Researcher: The target is a TIGR04076 family protein from an unclassified Desulfovibrio, possibly a single domain of it: MDKKGCSGAPKRHPLKMTVVKLTRAEEMFPELPEGCIENFEHVCPRFKLGQTFHIDENGNCREDFPCAWAWNDNYAVITTMQAGGHFCQKRAGVQYTCCTDGLRPVVFKVEWFDDTDLPATEAKEGK

The starting binder is a nanobody: EVQLVESGGGTVQPGGSLRLSCEVSGTIYRIFVAGWDRQAPGKQRELVATISRSGYLNYADSVKGRFAISRDKDKNTVYLEMNNLKPEDTAVYYCDVIASSRPGQDGYASWGQGTQVTVSS

Backbone model:
Amino acid sequence: MDKKGCSGAPKRHPLKMTVVKLTRAEEMFPELPEGCIENFEHVCPRFKLGQTFHIDENGNCREDFPCAWAWNDNYAVITTMQAGGHFCQKRAGVQYTCCTDGLRPVVFKVEWFDDTDLPATEAKEGK
Amino acid sequence: EVQLVESGGGTVQPGGSLRLSCEVSGTIYRIFVAGWDRQAPGKQRELVATISRSGYLNYADSVKGRFAISRDKDKNTVYLEMNNLKPEDTAVYYCDVIASSRPGQDGYASWGQGTQVTVSS
Repeated sequence: MDKKGCSGAPKRHPLKMTVVKLTRAEEMFPELPEGCIENFEHVCPRFKLGQTFHIDENGNCREDFPCAWAWNDNYAVITTMQAGGHFCQKRAGVQYTCCTDGLRPVVFKVEWFDDTDLPATEAKEGK
Repeated sequence: EVQLVESGGGTVQPGGSLRLSCEVSGTIYRIFVAGWDRQAPGKQRELVATISRSGYLNYADSVKGRFAISRDKDKNTVYLEMNNLKPEDTAVYYCDVIASSRPGQDGYASWGQGTQVTVSS
């Protein structure tokens, strides 16, 4: 139940963001477009398949995210879902998105966490 | 450039334990994530466990509750404690990081040569 009047902001959802596909350039283009450098990486080297990012209720994750462009590309999706937004015909709390690399985009799944399913964290620094 | 050296592999009985270590060296500004993958003969490499810079832990379902990833930030060392080992855990285990060498640089994946873990039945 939302608060009334000028009360505080609604609860923000923490998010889980998972790399669900590392595309290959050959999937996007049967023949590589003009201008590609000779030794470019056909699969993005900045993410691992299955890599997972936790975005806490305050939106903190940027320090863990290895690609500034992919972060910026997805920031609107992230902030909308944290506020409870719903994009399309898919169920609430799930969205698929990608970075803007036109040759070999990285595809992410973005999900709400359940209030009871908080991610595991490192107990203490250093041993 | 970043170098990763794994150690601690070996042969154990089912139900046994091993502790893998990975020493990360070279020019490192920031490690965004460190972790362990494994590859059994004839199979695809699979993610086993990761620890993010912020301390978020992620595990493959097959190892949850049995394996524990940790790190020593002062030594740039990553550990994998493996308990209650099963024959299906037999694989080459690779340490990996996604790291940058200077401020503002995006991360780049690096991995070691791997260390063999064998669980004999």

Where does it sit?

Modeller: Mostly on loops. Its CDR1 and CDR2 meet the target's E63 to P66, and CDR2 also reaches the target's H54 and its tail, P119 to E122. CDR3 lies across the target's E41, P45 to K48 and P66 to A68. Numbering is sequential along each chain, not an antibody scheme. All structures and binding changes here are computed, with no measurement to confirm them.

Researcher: The binder's D96, in CDR3, forms a salt bridge with the target's K48. What does D96Y do?

Modeller: It leaves predicted stability about the same. Tyrosine rests against K48, which gains contact with the binder's W111 and loses it with I98. Packing may make up for the missing charge pair. The starting design remains the running best.

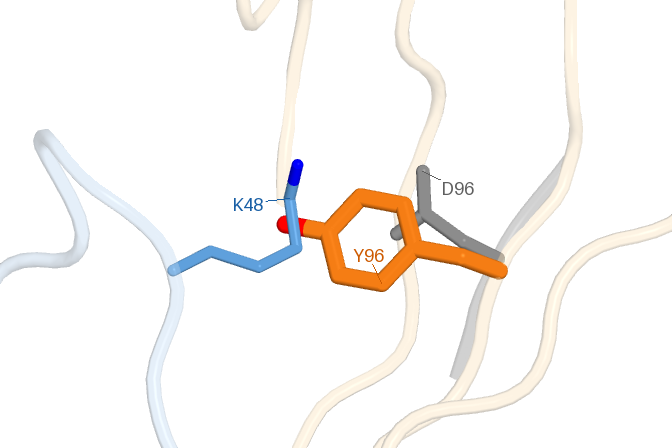
D96Y beside the target's K48, with the old side chain gray, the new one orange and target residues blue. Only one of the repeated predictions is pictured each time, with dashes for its possible hydrogen bonds; the text follows the consensus of the predictions, so the two can differ.

Researcher: What about D96S with L57I? The binder's L57, in CDR2, lies along the target's A120 to E122, with a backbone hydrogen bond to A120.

Modeller: No real change is predicted, and neither mutation is kept. S96 hydrogen-bonds to K48, while I57 only grazes the target's tail and neighbouring binder residues release E122. Both the D96 salt bridge and the close hold on the tail seem dispensable.

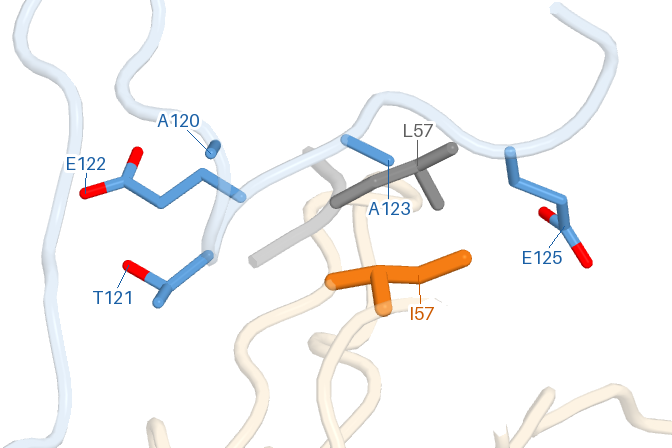
L57I near the target's A120 to A123 and E125.

Researcher: In CDR1, F32 sits against the target's D64, F65 and P66. How does F32L fare?

Modeller: It is predicted to destabilize the complex greatly, and is dropped. No reliable binding arrangement emerges. Leucine is hydrophobic too, so the patch probably needs the size or flat face of the ring.

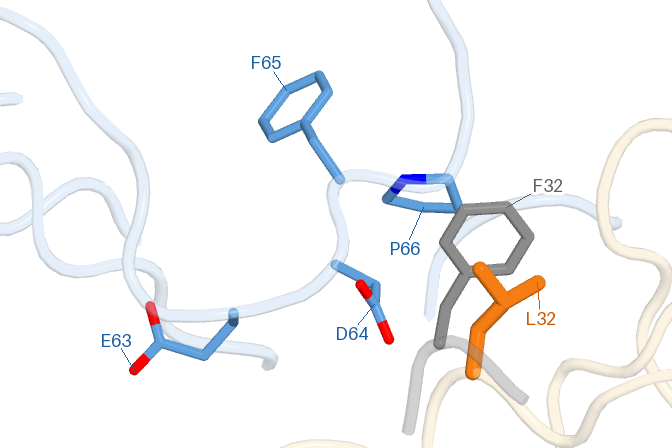
F32L with the target's E63 to P66.

Researcher: Take V33I with G107N. V33, in CDR1, just brushes the target's Q51, and the backbone of G107, in CDR3, hydrogen-bonds to the target's R46 and P66.

Modeller: The pair is predicted to destabilize the complex severely, and is discarded. The mutant has no trustworthy docked position. A side chain at 107 could obstruct the close backbone approach that glycine allows, though V33I may also contribute.

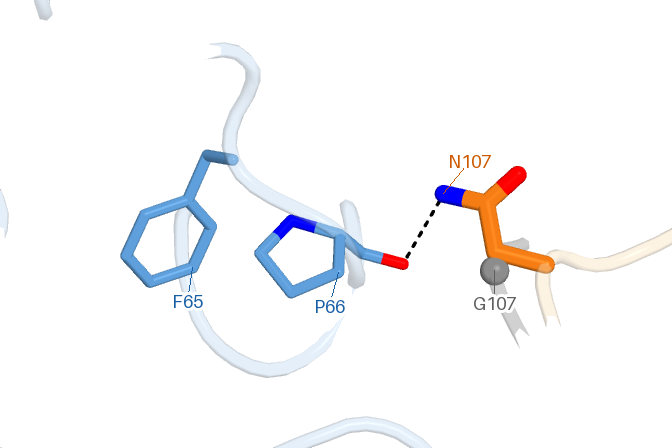
G107N beside the target's F65 and P66.

Researcher: And G107S with S54N? The binder's S54, in CDR2, hydrogen-bonds to the target's D64 through both side chain and backbone.

Modeller: Heavy destabilization is predicted, again without a dependable pose, so the running best stands. Both mutants lacking G107 fare badly, which suggests even a small side chain is unwelcome there, but neither isolates that position.

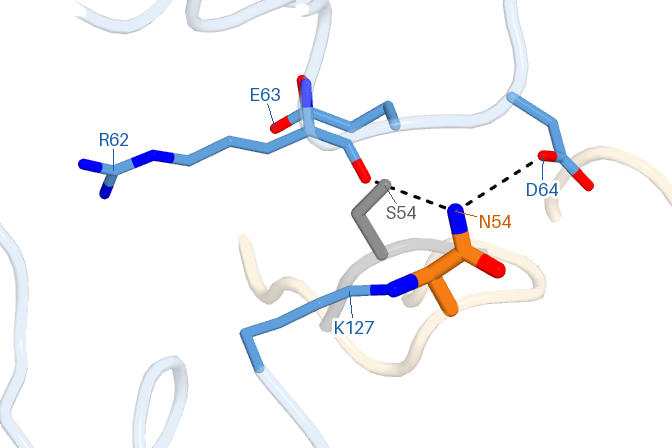
S54N with the target's R62, E63, D64 and K127.

Researcher: G55, in CDR2, makes a backbone hydrogen bond with the target's E122. What happens with G55Q?

Modeller: This is predicted to destabilize the complex, and is not kept. Q55 merely skims the target's T121, and the binder's I51, L57 and R71 lose contacts with the tail. Similar losses cost little in the L57I mutant, so they don't explain the result. Perhaps the CDR2 turn needs a backbone shape that glycine adopts easily.

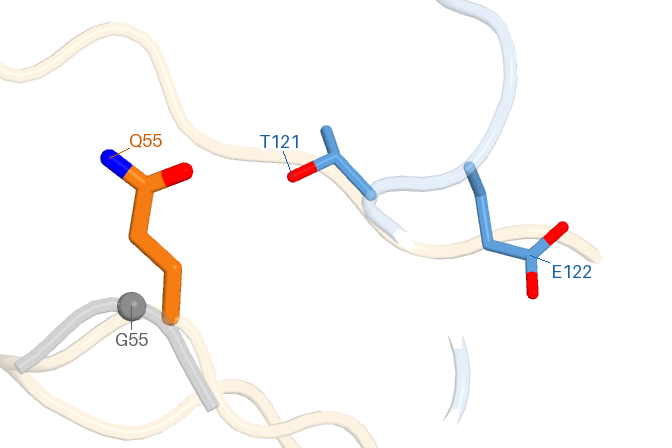
G55Q near the target's T121 and E122.

Researcher: Suppose S54A and L57F come together, at the residues touching the target's D64 and its tail.

Modeller: Predicted stability hardly moves, and the running best is unchanged. A54 loses the hydrogen bonds and F57 makes no lasting target contact. The binder's R53 gains a salt bridge with D64, which may compensate.

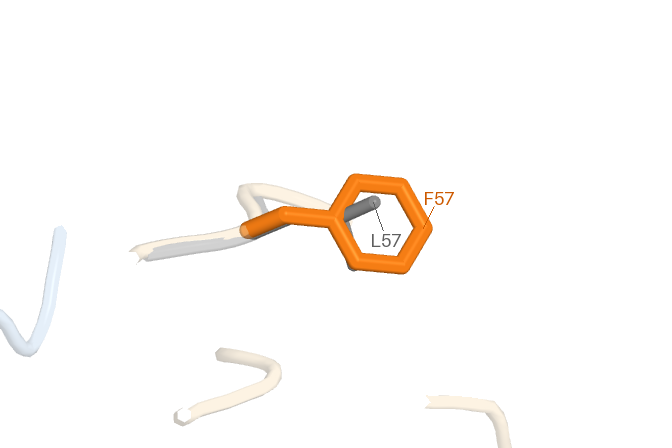
L57F, with the old binder laid onto the new pose and no target residue close enough to draw.

Researcher: The binder's S52, also in CDR2, nestles against the target's D64 and hydrogen-bonds to it. What of S52G?

Modeller: A large destabilization of the complex is predicted, and the mutation is dropped. The binder cannot be placed with confidence. Glycine removes the hydroxyl and loosens the backbone, and either could undermine the hold on D64.

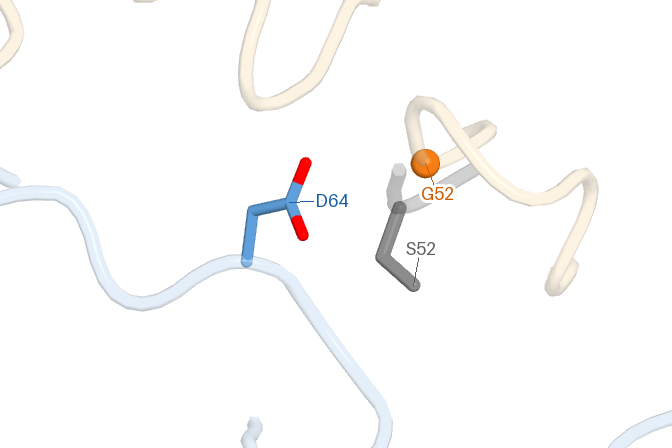
S52G next to the target's D64.

Researcher: Y108, in CDR3, hydrogen-bonds to the target's E41 and leans on P45. How about Y108E?

Modeller: The complex is predicted to be about as stable, so Y108 stays. E108 gives up those contacts and only lightly meets the target's R46. Elsewhere, the binder's R53 pairs with D64 and its L47 reaches K48, while S54 loses its bonds to D64. The tyrosine appears not to be essential.

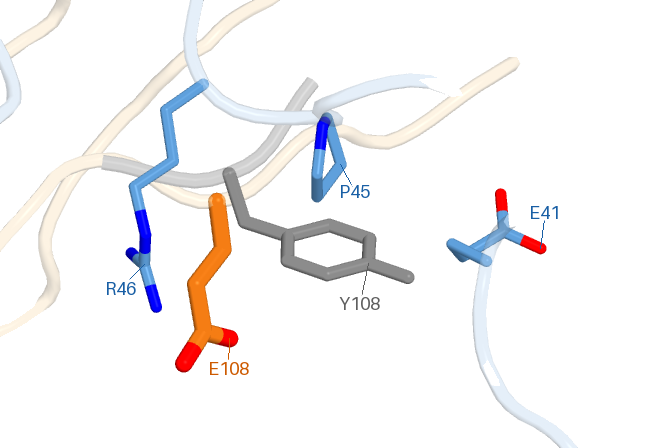
Y108E with the target's E41, P45 and R46.

Researcher: What if R53N accompanies S54R? Both old residues make backbone hydrogen bonds to the target's D64, and S54 adds its hydroxyl.

Modeller: The prediction is essentially neutral, and neither is carried forward. N53 scarcely reaches D64, but R54 forms a salt bridge with it, while several tail contacts disappear. An arginine at 54 may offset the lost hydrogen bonds to this acidic loop.

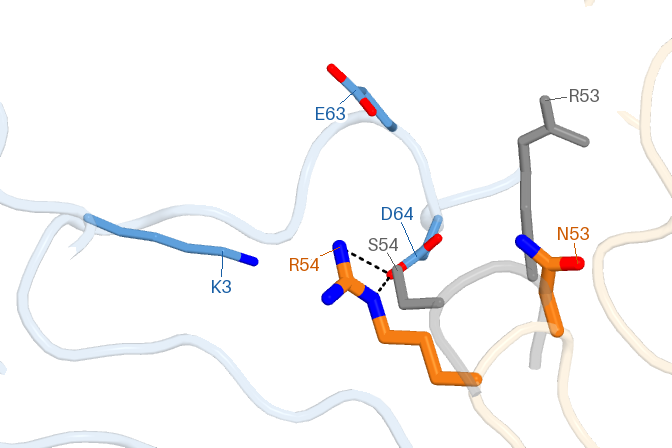
S54R and R53N with the target's K3, E63 and D64.

Researcher: I98, in CDR3, fits against the target's R46, F47, K48 and P66. What does I98D give?

Modeller: It is predicted to destabilize the complex sharply, and is set aside. No credible pose remains. Despite the basic neighbours, isoleucine probably covers a nonpolar surface of rings and side-chain stems, where burying a carboxylate is costly.

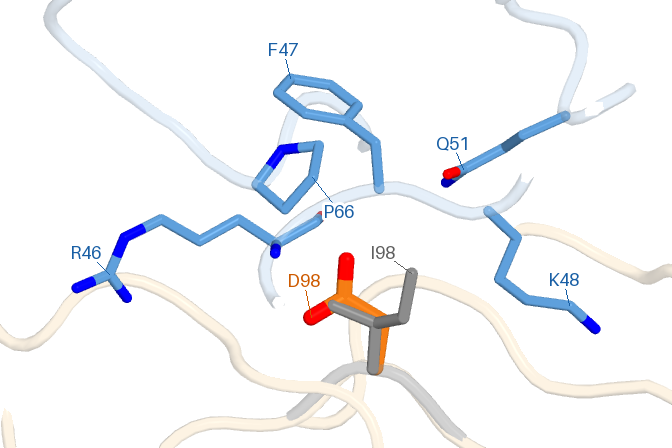
I98D, laid onto the earlier design's pose, with the target's R46, F47, K48, Q51 and P66.

Researcher: Consider R30K with Y56Q. R30, in CDR1, has a salt bridge to the target's E63, and Y56, in CDR2, touches the target's H54 and P119.

Modeller: Together they are predicted to stabilize the complex, and this mutant becomes the running best. Q56 keeps contact with H54 and hydrogen-bonds to its backbone. K30 has no persistent target contact, but the binder's S54 now touches E63. The new bond to the target's strand might help, though the gain can't be assigned to either mutation.

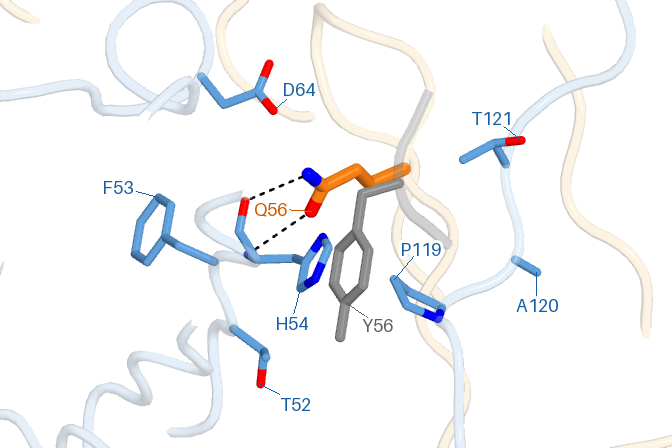
Y56Q with the target's T52 to H54, D64 and P119 to T121.

Researcher: A109, in CDR3, makes a backbone hydrogen bond with the target's P45. And A109I?

Modeller: This mutation is predicted to stabilize the complex, and joins the running best. I109 keeps the backbone bond and adds side-chain contact with P45 and K48, and the binder's framework L47 also meets K48. The larger hydrophobic group likely covers proline ring and lysine stem surfaces that alanine leaves open.

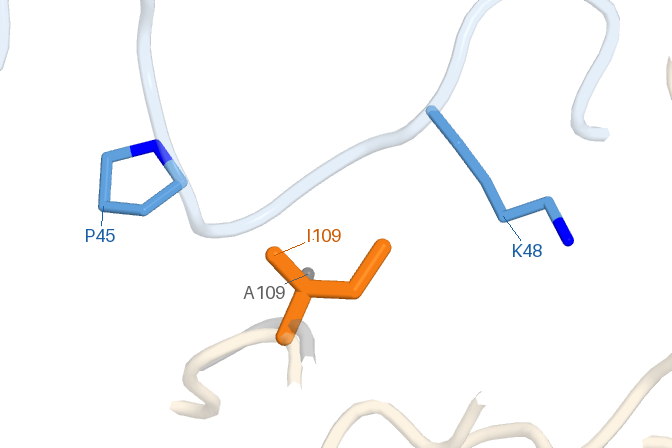
A109I beside the target's P45 and K48.

Researcher: What about V33T with A34S, in CDR1? V33 lightly touches the target's Q51, and A34 has no regular target contact.

Modeller: The pair is predicted to stabilize the complex, and both enter the running best. T33 hydrogen-bonds to Q51, S34 stays clear of the target, and the binder's W111 gains contact with K48. Threonine offers a hydroxyl in a valine-like shape, which plausibly suits the glutamine, but an indirect effect of S34 is possible.

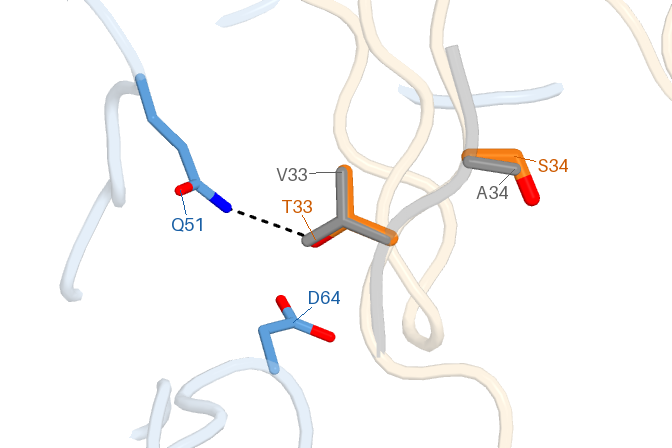
V33T and A34S with the target's Q51 and D64.

Researcher: Q56 touches the target's H54 and bonds to its backbone. What does the reversion Q56Y do?

Modeller: Little difference is predicted, and Q56 is retained. Tyrosine loses the backbone bond but lies against the target's H54, P119 and T121. Broader packing seems a fair exchange, which casts doubt on glutamine as the source of the earlier gain.

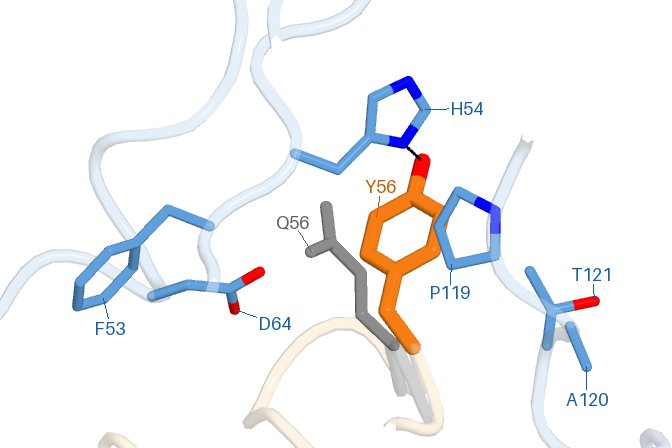
Q56Y with the target's F53, H54, D64 and P119 to T121.

Researcher: And Q56Y with Y108R, replacing both that glutamine and the tyrosine that meets the target's E41 and P45?

Modeller: Predicted stability stays roughly level, as does the running best. R108 forms a salt bridge with E41 and still touches P45, and Y56 hydrogen-bonds to the target's H54. Further contacts appear at the target's E63 and T52, while the binder's W111 leaves K48. With either charge tolerated, position 108 probably contributes little.

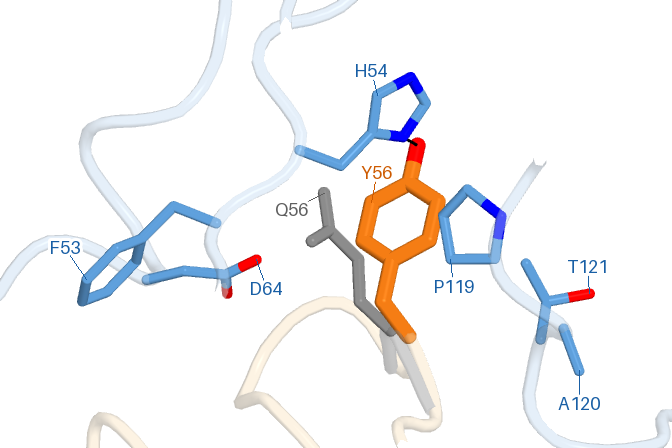
Q56Y, in the mutant also carrying Y108R, with the target's F53, H54, D64 and P119 to T121.

Researcher: How do S52I and L57W fare together? S52 hydrogen-bonds to the target's D64, and L57 runs along its tail.

Modeller: They are predicted to destabilize the complex strongly, and are not kept. I52 touches D64 without a hydrogen bond, and the binder's F32 and R53 lose contacts with that aspartate. W57 retains only A120. Since other mutations at 57 are tolerated and S52G is not, losing serine is the likelier cause, though tryptophan's bulk may add to it.

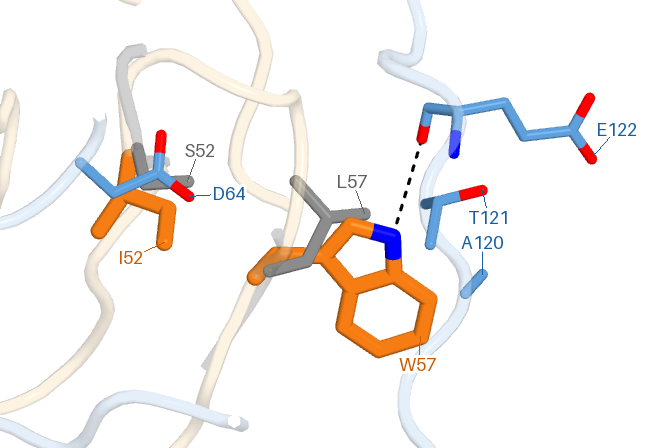
L57W and S52I with the target's D64 and A120 to E122.

Researcher: What about S54E with Y108F? S54 touches the target's E63 and bonds to D64, while Y108 bonds to E41 and touches P45.

Modeller: The combination is predicted to destabilize the complex, and is dropped. E54 keeps the backbone bond but brings a negative charge close to E63 and D64. F108 rests on E41 and P45 without a hydrogen bond. Repulsion is the more plausible cause, since position 108 tolerates bigger changes, but it isn't isolated.

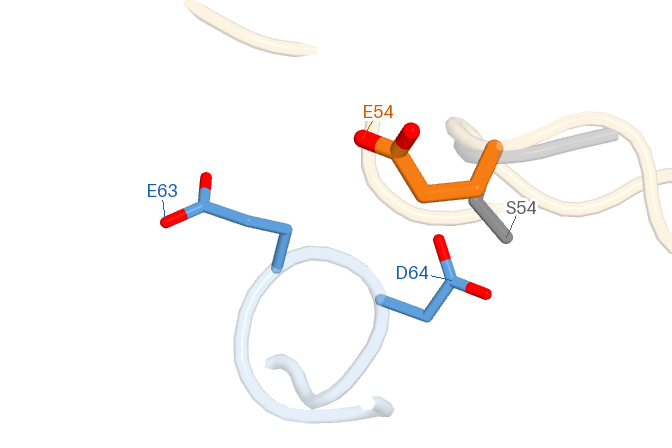
S54E near the target's E63 and D64.

Researcher: Which design is best overall?

Modeller: The one carrying R30K, V33T, A34S, Y56Q and A109I. These are predicted to stabilize the complex greatly relative to the start, with a confidently modelled interface: EVQLVESGGGTVQPGGSLRLSCEVSGTIYKIFTSGWDRQAPGKQRELVATISRSGQLNYADSVKGRFAISRDKDKNTVYLEMNNLKPEDTAVYYCDVIASSRPGQDGYISWGQGTQVTVSS

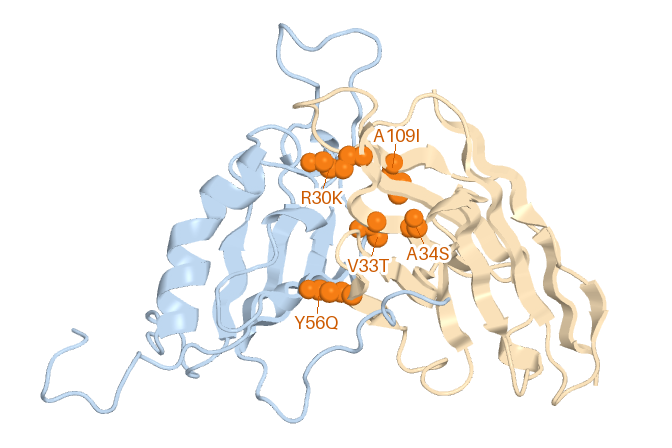
The whole final complex, with the target pale blue, the binder pale orange and side chains that differ from the start as orange spheres.

Researcher: So what does this target want from a binder?

Modeller: The predictions favor a close fit around its D64 to P66 and P45 to K48. On the binder, that means an aromatic ring at 32, serine at 52 to hydrogen-bond with D64, and hydrophobic side chains such as isoleucine at 98 and 109. They favor glycine at 55 and probably at 107. Threonine at 33, facing the target's Q51, is favored together with serine at 34, as is K30 together with Q56, although tyrosine does about as well at 56.

Binder positions 53, 57, 96 and 108 look more forgiving, and several contacts with the target's tail can be lost at little predicted cost. The predictions argue against shrinking F32, replacing S52 or either glycine, burying an acid at 98 and, less certainly, placing an acid at 54 beside the target's E63 and D64.